# Fitting an antibody to a VOC domain

How can an antibody cover a greasy surface while satisfying the charges and exposed backbone around it? This site on a VOC domain-containing protein from the Terrabacteria group poses that problem. Its strands mix aromatic and charged side chains, and its glycine-containing loops offer little side-chain surface to grip.

Target sequence: MSVMTVPAINSVAWFEFGTNQPEKVKEFYGELFDWKYVLNTNTPGVTYHSVMTPGAQQPAGGVWDSEGGFPDYAVFYVVVQDVAATVARAERLGAEVLMAPVSDSAGFTFARLRDTAGNHFGVFSAPAR

Starting antibody Fv: VH: QVQLVQSGAEVKKPGASVKVSCKASGYTFTDYLINWVRQAPGQGLEWMGWINIKSGKTDYAQKVQGRVTMTADTSTSTAYMDLRSLRSDDTAVYYCARTDMRTLDKEFDVWGQGTTVTVSS VL: DIVMTQTPLSLSVTPGQPASISCKSSQSIQFPVPHNLIYWYLQKPGQPPQLLIYEVTNRFSGVPDRFSGSGSGTDFTLKISRVEAEDVGIYYCMQLHGVRYTFGQGTKVEIK

A model of the two together, with the target as the first chain:
Amino acid sequence: MSVMTVPAINSVAWFEFGTNQPEKVKEFYGELFDWKYVLNTNTPGVTYHSVMTPGAQQPAGGVWDSEGGFPDYAVFYVVVQDVAATVARAERLGAEVLMAPVSDSAGFTFARLRDTAGNHFGVFSAPAR
Amino acid sequence: QVQLVQSGAEVKKPGASVKVSCKASGYTFTDYLINWVRQAPGQGLEWMGWINIKSGKTDYAQKVQGRVTMTADTSTSTAYMDLRSLRSDDTAVYYCARTDMRTLDKEFDVWGQGTTVTVSS
Amino acid sequence: DIVMTQTPLSLSVTPGQPASISCKSSQSIQFPVPHNLIYWYLQKPGQPPQLLIYEVTNRFSGVPDRFSGSGSGTDFTLKISRVEAEDVGIYYCMQLHGVRYTFGQGTKVEIK
């Protein structure tokens, strides 16, 4: 019987590369850490690979091919109870909002921020059950 | 003051090519993408593609793939859109619009005035 | 290709009354795929388009607070709480999906 790790609220639960050189990124981390990649096929016109780390039962993060349209980044995502509330509190603490909260049809909500030291990171919430 | 100023109106025959220019001023040209958007008479807006000014990388809409080339000349701060094998349904106003490459915000905040291209026999 | 469907295509509004424009995408916003966002533009007669709303809900600088954007997944709405004469024109939604853009067909707003 497999043990699935459920991310605790306020823990790091995803990471993402946005890169104009996705093949270099995938090759480097694949060789260094034995990461494997699974193409996300349910978003036509976007090249996104989920990252499977050794022993994981579910993806740990992703690699997005930004195709020259965005700056390169590597960010972590924290899973939170309420993204809008977290973003509002982050602003009061001095954070900059880089991408305001948006929700998908499945009920995931996510946002991007810059902390008070200038670091880019994300937050997301899973759908209510 | 930030501006995008486009070249003047063009009249072309089917099968010809047209090259529209978009001259940028008042900002750092290489920090932006330039998008091209067209609007046929009485119709809506249609995105055609962008060029990353610094890298020269381009991405074109499927409908115009193979007929369009987007280029830039950083020495004159000018972007170009070259549309080949013109058809009557290419008759439109062609706009350039910028997008900040340095940020995650990808709105078109500044637009050129538009260039009318008429394709008729 | 993504299709953005706007409704209504035309709207005639008494000054001071609210207006609502719907935009439906064939491609949902979908975590974790990033940068799948919605924008709203106004094209006034004889002018290029101008930005109203970026990233679904954010008003662009100088846009009055009577404009608001909302939505999730495939369904998005622009609301004008009280239409004024200066709001006349054609409203477009636009979806950024990855690095590519698609406009809706436009909604003409006029004063009756």

Every structure and outcome here is a prediction, with no affinity measurement behind it. Antibody residues are marked heavy or light, and unmarked residues belong to the target. Numbering is sequential along each chain. Each round alters the parent, the best design so far, which is replaced only by a higher-ranking variant.

## Round 1

What does light H35F + light E55R do across CDR-L1 and CDR-L2? Predicted affinity rises, and this variant becomes the parent.

Light Phe35 gives up histidine's hydrogen bond to Tyr73 but keeps Trp64 and Phe70 and adds packing against Tyr73, Arg112 and His120. Light Arg55 leaves Met99 and Ala100 to touch Leu98, bond to the Val97 backbone and form a salt bridge with Glu96, although positive Arg114 is close. The pose shifts too, and either substitution could be responsible.

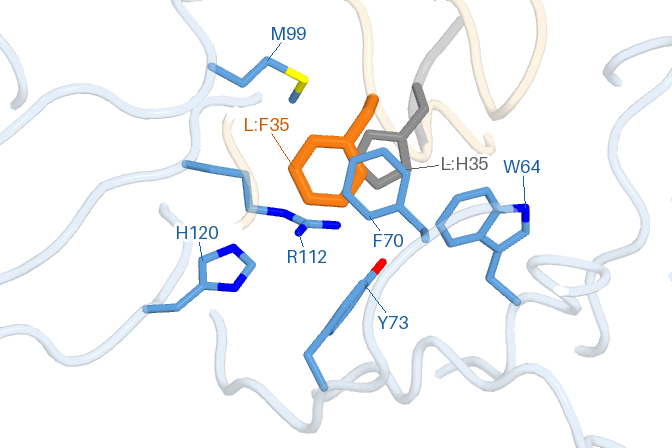
Light H35F beside Trp64, Phe70 and Tyr73, with the old side chain gray, the new one orange and target residues blue. Each close-up shows one of several predicted models, with close polar atoms joined by dashes; some don't hold up in repeat predictions, and the text doesn't count them.

## Round 2

How do two CDR-L1 tyrosines, light F31Y + light L37Y, fare? The pair ranks lower.

Light Phe31 lies against Trp14, Tyr48 and Phe110. Tyrosine keeps Phe110 and hydrogen-bonds to Tyr48 but loses Trp14, while the loop's backbone bonds to Thr43 disappear. Light residue 37 moves from Met99 to Leu98. The new polar contacts may not repay this disturbance.

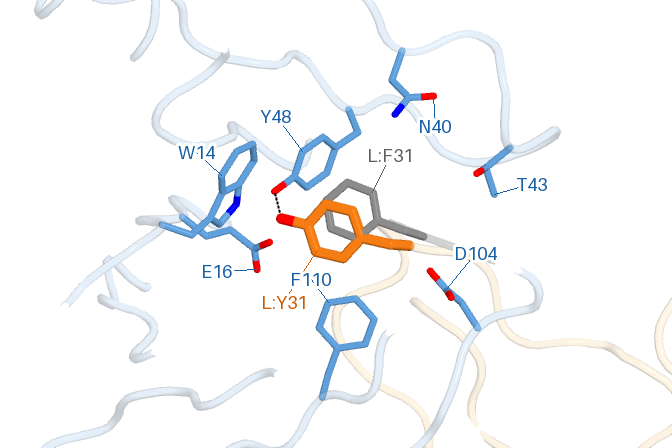
Light F31Y among Trp14, Tyr48 and Phe110.

## Round 3

What follows from heavy L33Y + light F35H? The variant is predicted to bind far worse.

In CDR-H1, tyrosine replaces a glancing contact with hydrogen bonds to the Gly68 and Phe70 backbone, but heavy Met101 loses Gly69 and Phe70. Light His35 leaves the aromatic cluster and only brushes Met99 and Arg112. Lost packing plausibly outweighs the added bonds.

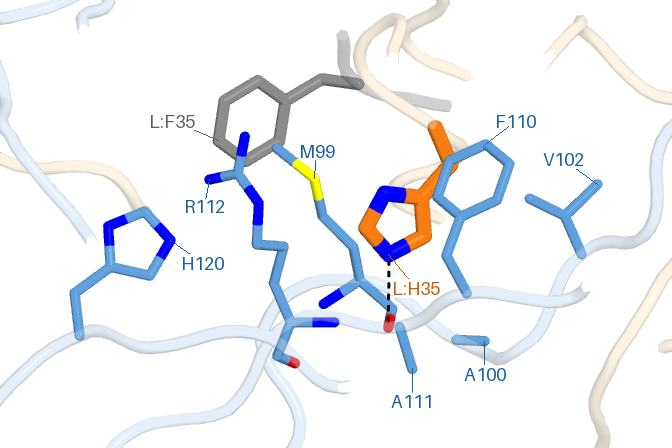
Light F35H near Met99, Arg112 and His120.

## Round 4

Where does heavy N52L + light P32Q rank? Far lower, and the complex cannot be modelled reliably.

In the parent, heavy Asn52 of CDR-H2 hydrogen-bonds to the Gly68 backbone, which a leucine side chain cannot do. Light Pro32 rests against Asn40, Thr43 and Tyr48, and glutamine would loosen its loop. Either loss could matter.

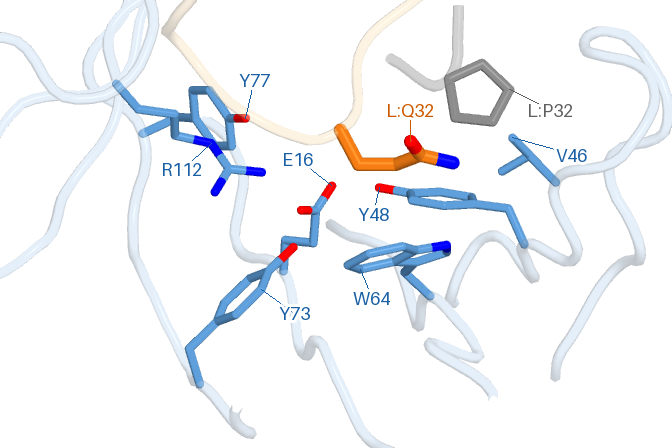
Light P32Q, laid onto the parent's pose, near Val46, Tyr48 and Trp64.

## Round 5

What about light Q30T + light P34V, both in CDR-L1? Together they are predicted to improve binding and are carried forward.

Light Thr30 keeps the backbone bond to Thr43 and adds a side-chain bond to it, replacing glutamine's bond to Ser105. Light Val34 retains Val46 and Trp64 and adds Tyr48, but drops a backbone bond to Arg112. Short, branched side chains may fit this surface more closely.

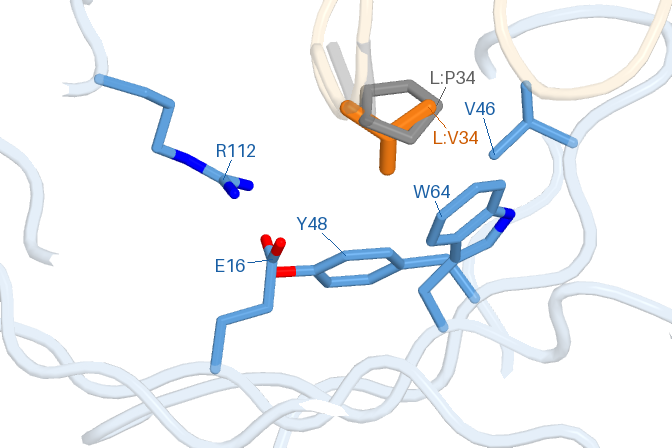
Light P34V beside Val46, Tyr48 and Trp64.

## Round 6

How do the two CDR3 loops respond to heavy M101Q + light V99L? Predicted affinity falls sharply.

Heavy Met101 spans Gly69, Phe70 and Pro71, whereas polar glutamine only grazes the last two. Light Leu99 adds Glu67 and Phe70 to valine's contacts with Trp64, Ser66 and Gly69. Heavy Trp50 also loses Gly68, suggesting a looser heavy-chain hold on this loop.

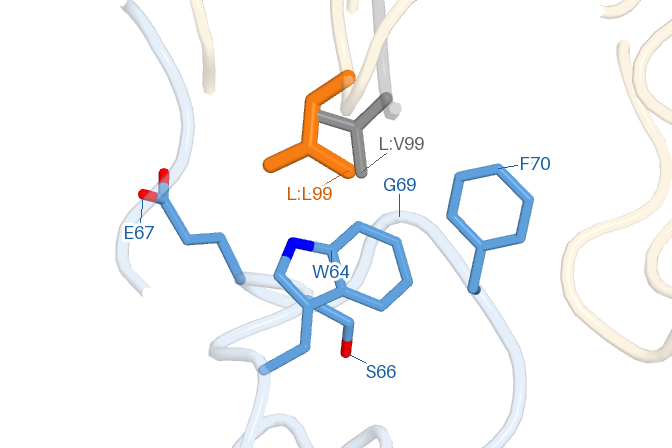
Light V99L beside Trp64, Glu67 and Phe70.

## Round 7

What happens with the shorter side chains of heavy M101V + light R55S? This design is far inferior by the score.

Heavy Val101 merely skims the loop that methionine covers. Light Ser55 holds no lasting contact, forfeiting the Glu96 salt bridge and the Val97 bond, and CDR-L1 rearranges its contacts. Both replacements may lack the necessary reach.

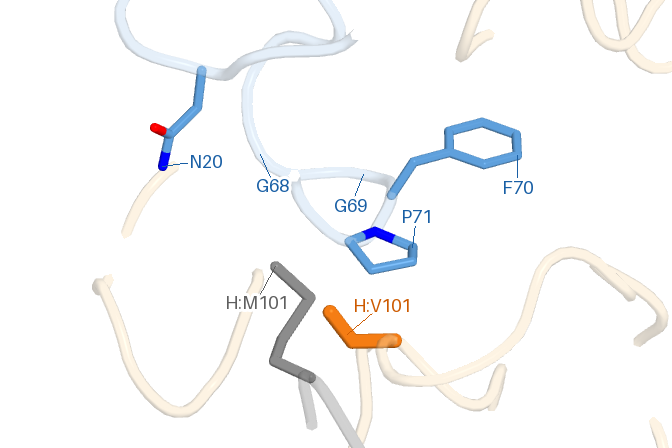
Heavy M101V near Gly69, Phe70 and Pro71.

## Round 8

How does light P32Y + light F35I compare with the parent? It ranks much lower.

Light Tyr32 keeps Asn40 and Tyr48 but loses proline's packing and backbone bond at Thr43. Light Ile35 reaches Trp64 and Phe70 but misses Tyr73 and Arg112. Neighboring light Thr30 and light Phe31 lose backbone bonds too, so the damage seems to spread along CDR-L1.

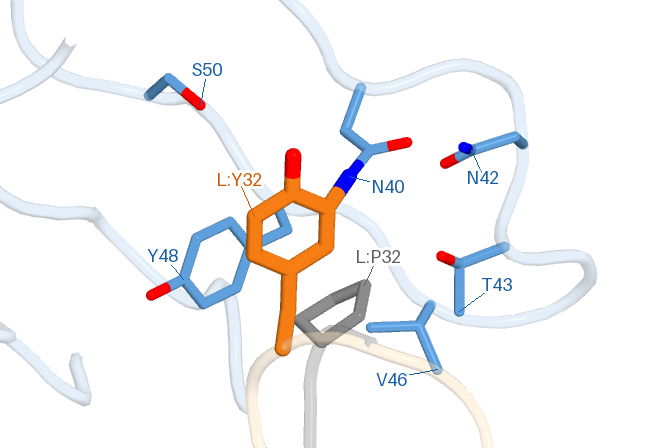
Light P32Y near Asn40, Thr43 and Tyr48.

## Round 9

What does the added bulk of light N36W + light V99L do? Predicted affinity is about unchanged, and the parent stays.

Light Trp36 settles against Val102, which asparagine hardly reaches, and light Leu99 again adds Glu67 and Phe70. Extra contact does not guarantee a gain. Leucine's apparent tolerance here points toward heavy M101Q as the problem in round 6, without isolating it.

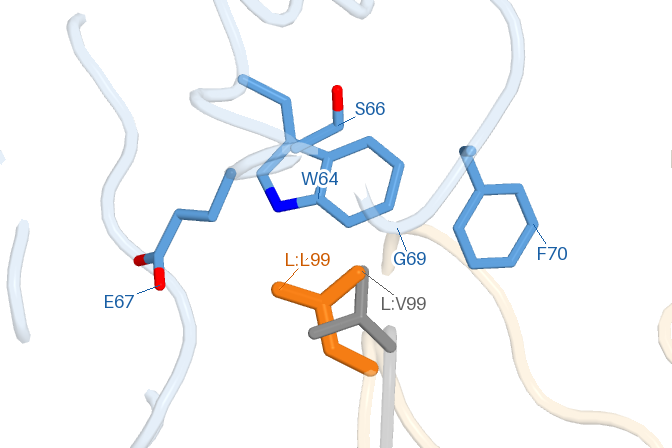
Light V99L with Trp64, Ser66 and Phe70.

## Round 10

Which way does light L37M + light R55N move the ranking? Higher, making this variant the parent.

Light Met37 touches Met99, as leucine does. Light Asn55 joins it there, giving up the Glu96 salt bridge and Val97 bond but removing a positive charge near Arg114. The pose shifts, and heavy Asp105 pairs with Arg112. The gain may reflect better charge matching across the interface.

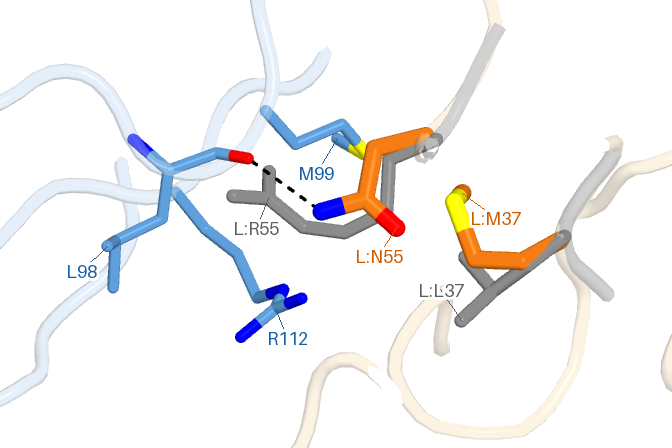
Light R55N + light L37M near Leu98, Met99 and Arg112, with the old binder laid onto the new pose.

## Round 11

What does heavy W50S + heavy N52H do in CDR-H2? It is predicted to impair binding severely, and no trustworthy pose emerges.

The parent lays heavy Trp50 across Gly68 and Gly69, while heavy Asn52 bonds to the Gly68 backbone. Glycines let a broad ring approach closely. Serine cannot supply that surface, and histidine may not reproduce asparagine's bonding geometry.

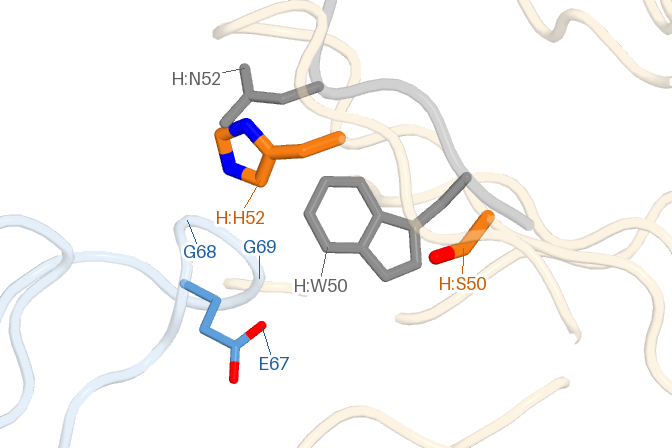
Heavy W50S + heavy N52H beside Glu67, Gly68 and Gly69.

## Round 12

And heavy M101Y + heavy L104S, in CDR-H3? Predicted affinity falls steeply.

Heavy Tyr101 preserves methionine's partners. Heavy Ser104, however, touches only Phe70, abandoning leucine's contacts with Pro71, Tyr73 and His120. The salt bridge from heavy Asp105 to Arg112 also breaks. Losing leucine looks the likelier cause, though tyrosine's bulk could contribute.

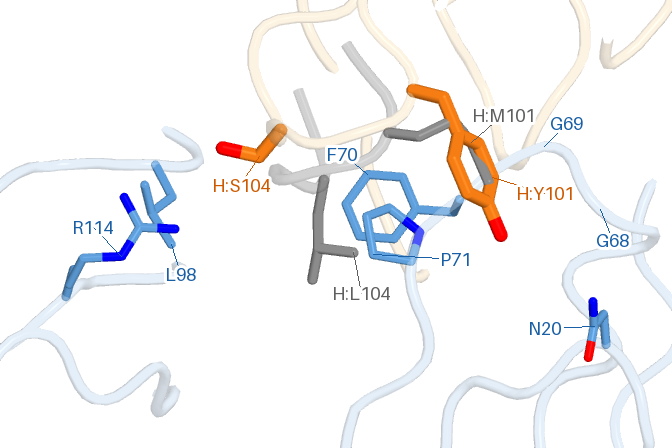
Heavy M101Y + heavy L104S near Gly69, Phe70 and Pro71.

## Round 13

Where does light V33M + light N55E land? Roughly level with the parent, which is retained.

Light Met33 reaches Thr43 and Tyr48, where valine has no persistent partner. Light Glu55 keeps Met99 and forms a salt bridge with Arg112, but heavy Asp105 loses its own. Trading one acidic partner for another may bring little net benefit.

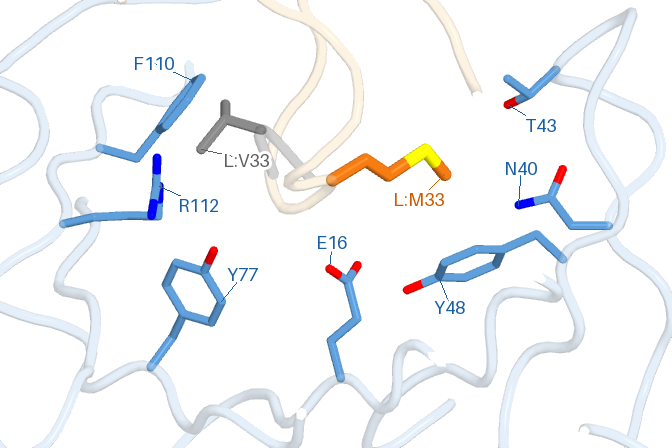
Light V33M near Thr43, Tyr48 and Tyr77.

## Round 14

What comes of trimming two threonines with heavy T103A + light T30A? The variant is inferior by the score.

Heavy residue 103 grazes Pro71 either way. Light Ala30 exchanges faint contacts with Asp104 and Phe110 for a backbone bond to Thr43. Elsewhere, heavy Lys57 leaves Glu67 and light Asn58 loses its bond to the Leu98 backbone. The local contacts do not explain the decline.

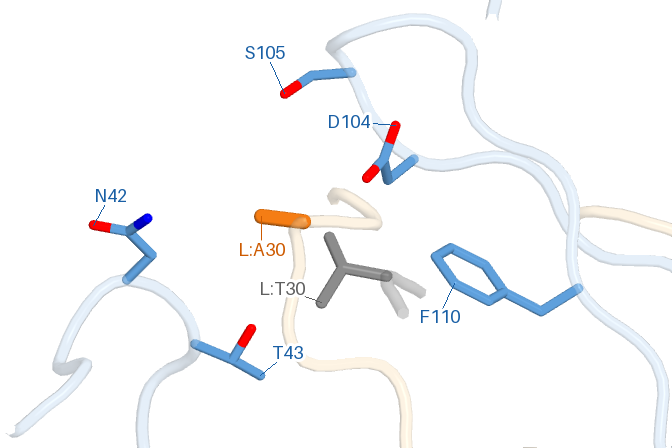
Light T30A near Thr43, Asp104 and Phe110.

## Round 15

How does heavy K106T + light V33Y perform? It is predicted to bind much worse.

In CDR-H3, heavy Thr106 keeps Phe70 and adds Pro71 but loses lysine's hydrogen bond to the Gly69 backbone. Light Tyr33 gains a bond to Asp104 and packing against Phe110. The pose shifts and heavy Met101 also leaves Gly69, so releasing that glycine may outweigh the gains.

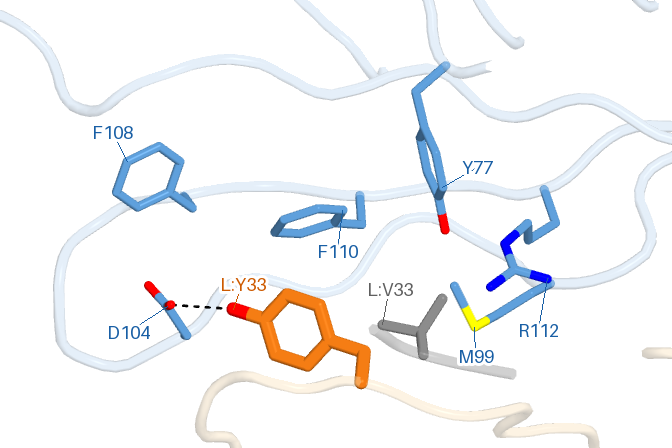
Light V33Y beside Asp104 and Phe110.

## Round 16

What is the effect of heavy K106L + light S28N? The pair ranks lower.

Heavy Leu106 touches Phe70 and Pro71 but cannot replace lysine's bond to Gly69. In CDR-L1, light Asn28 loses serine's slight contact with Ser105. As in round 15, the pose shifts and heavy Asp105 pairs with Arg114, suggesting that lysine helps position CDR-H3.

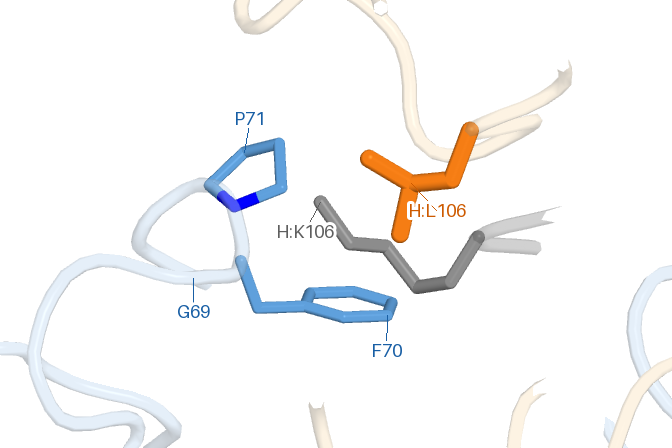
Heavy K106L beside Gly69, Phe70 and Pro71.

## What the predictions favor

The best design comes from round 10 and ranks far higher than the start. It carries light Q30T + light P34V + light H35F + light L37M + light E55N, and its interface is modelled with confidence.

Final sequence: VH: QVQLVQSGAEVKKPGASVKVSCKASGYTFTDYLINWVRQAPGQGLEWMGWINIKSGKTDYAQKVQGRVTMTADTSTSTAYMDLRSLRSDDTAVYYCARTDMRTLDKEFDVWGQGTTVTVSS VL: DIVMTQTPLSLSVTPGQPASISCKSSQSITFPVVFNMIYWYLQKPGQPPQLLIYNVTNRFSGVPDRFSGSGSGTDFTLKISRVEAEDVGIYYCMQLHGVRYTFGQGTKVEIK

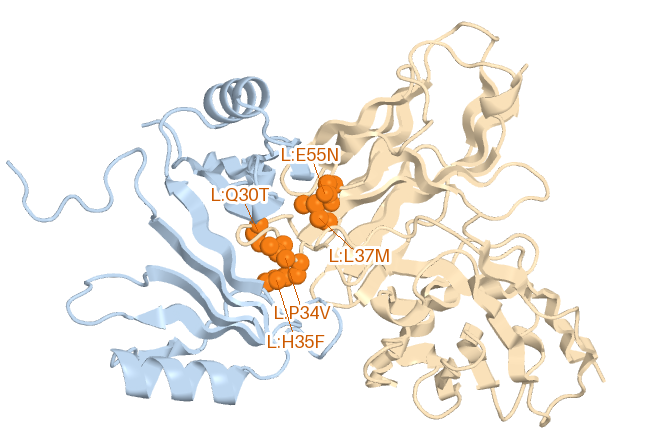
The whole final complex, with the target pale blue, the binder pale orange and side chains that differ from the start as orange spheres.

Because substitutions come in pairs, preferences at single positions are inferences. Along the loop from Gly68 to Pro71, the predictions favor broad packing from heavy Trp50, heavy Met101 and heavy Leu104, with heavy Asn52 and heavy Lys106 donating hydrogen bonds to the backbone.

On the aromatic surface they favor phenyl rings, with light Phe31 against Trp14, Tyr77 and Phe110, and light Phe35 against Trp64 and Phe70. Between these, they favor compact light Pro32 and light Val34. Light Met37 and light Asn55 cover Met99, though glutamate also appears acceptable at light position 55, and an acidic side chain suits Arg112.

The changes to avoid are those that shrink the main packing residues, remove the bonds to the glycine loop, or add bulk at the expense of existing contacts.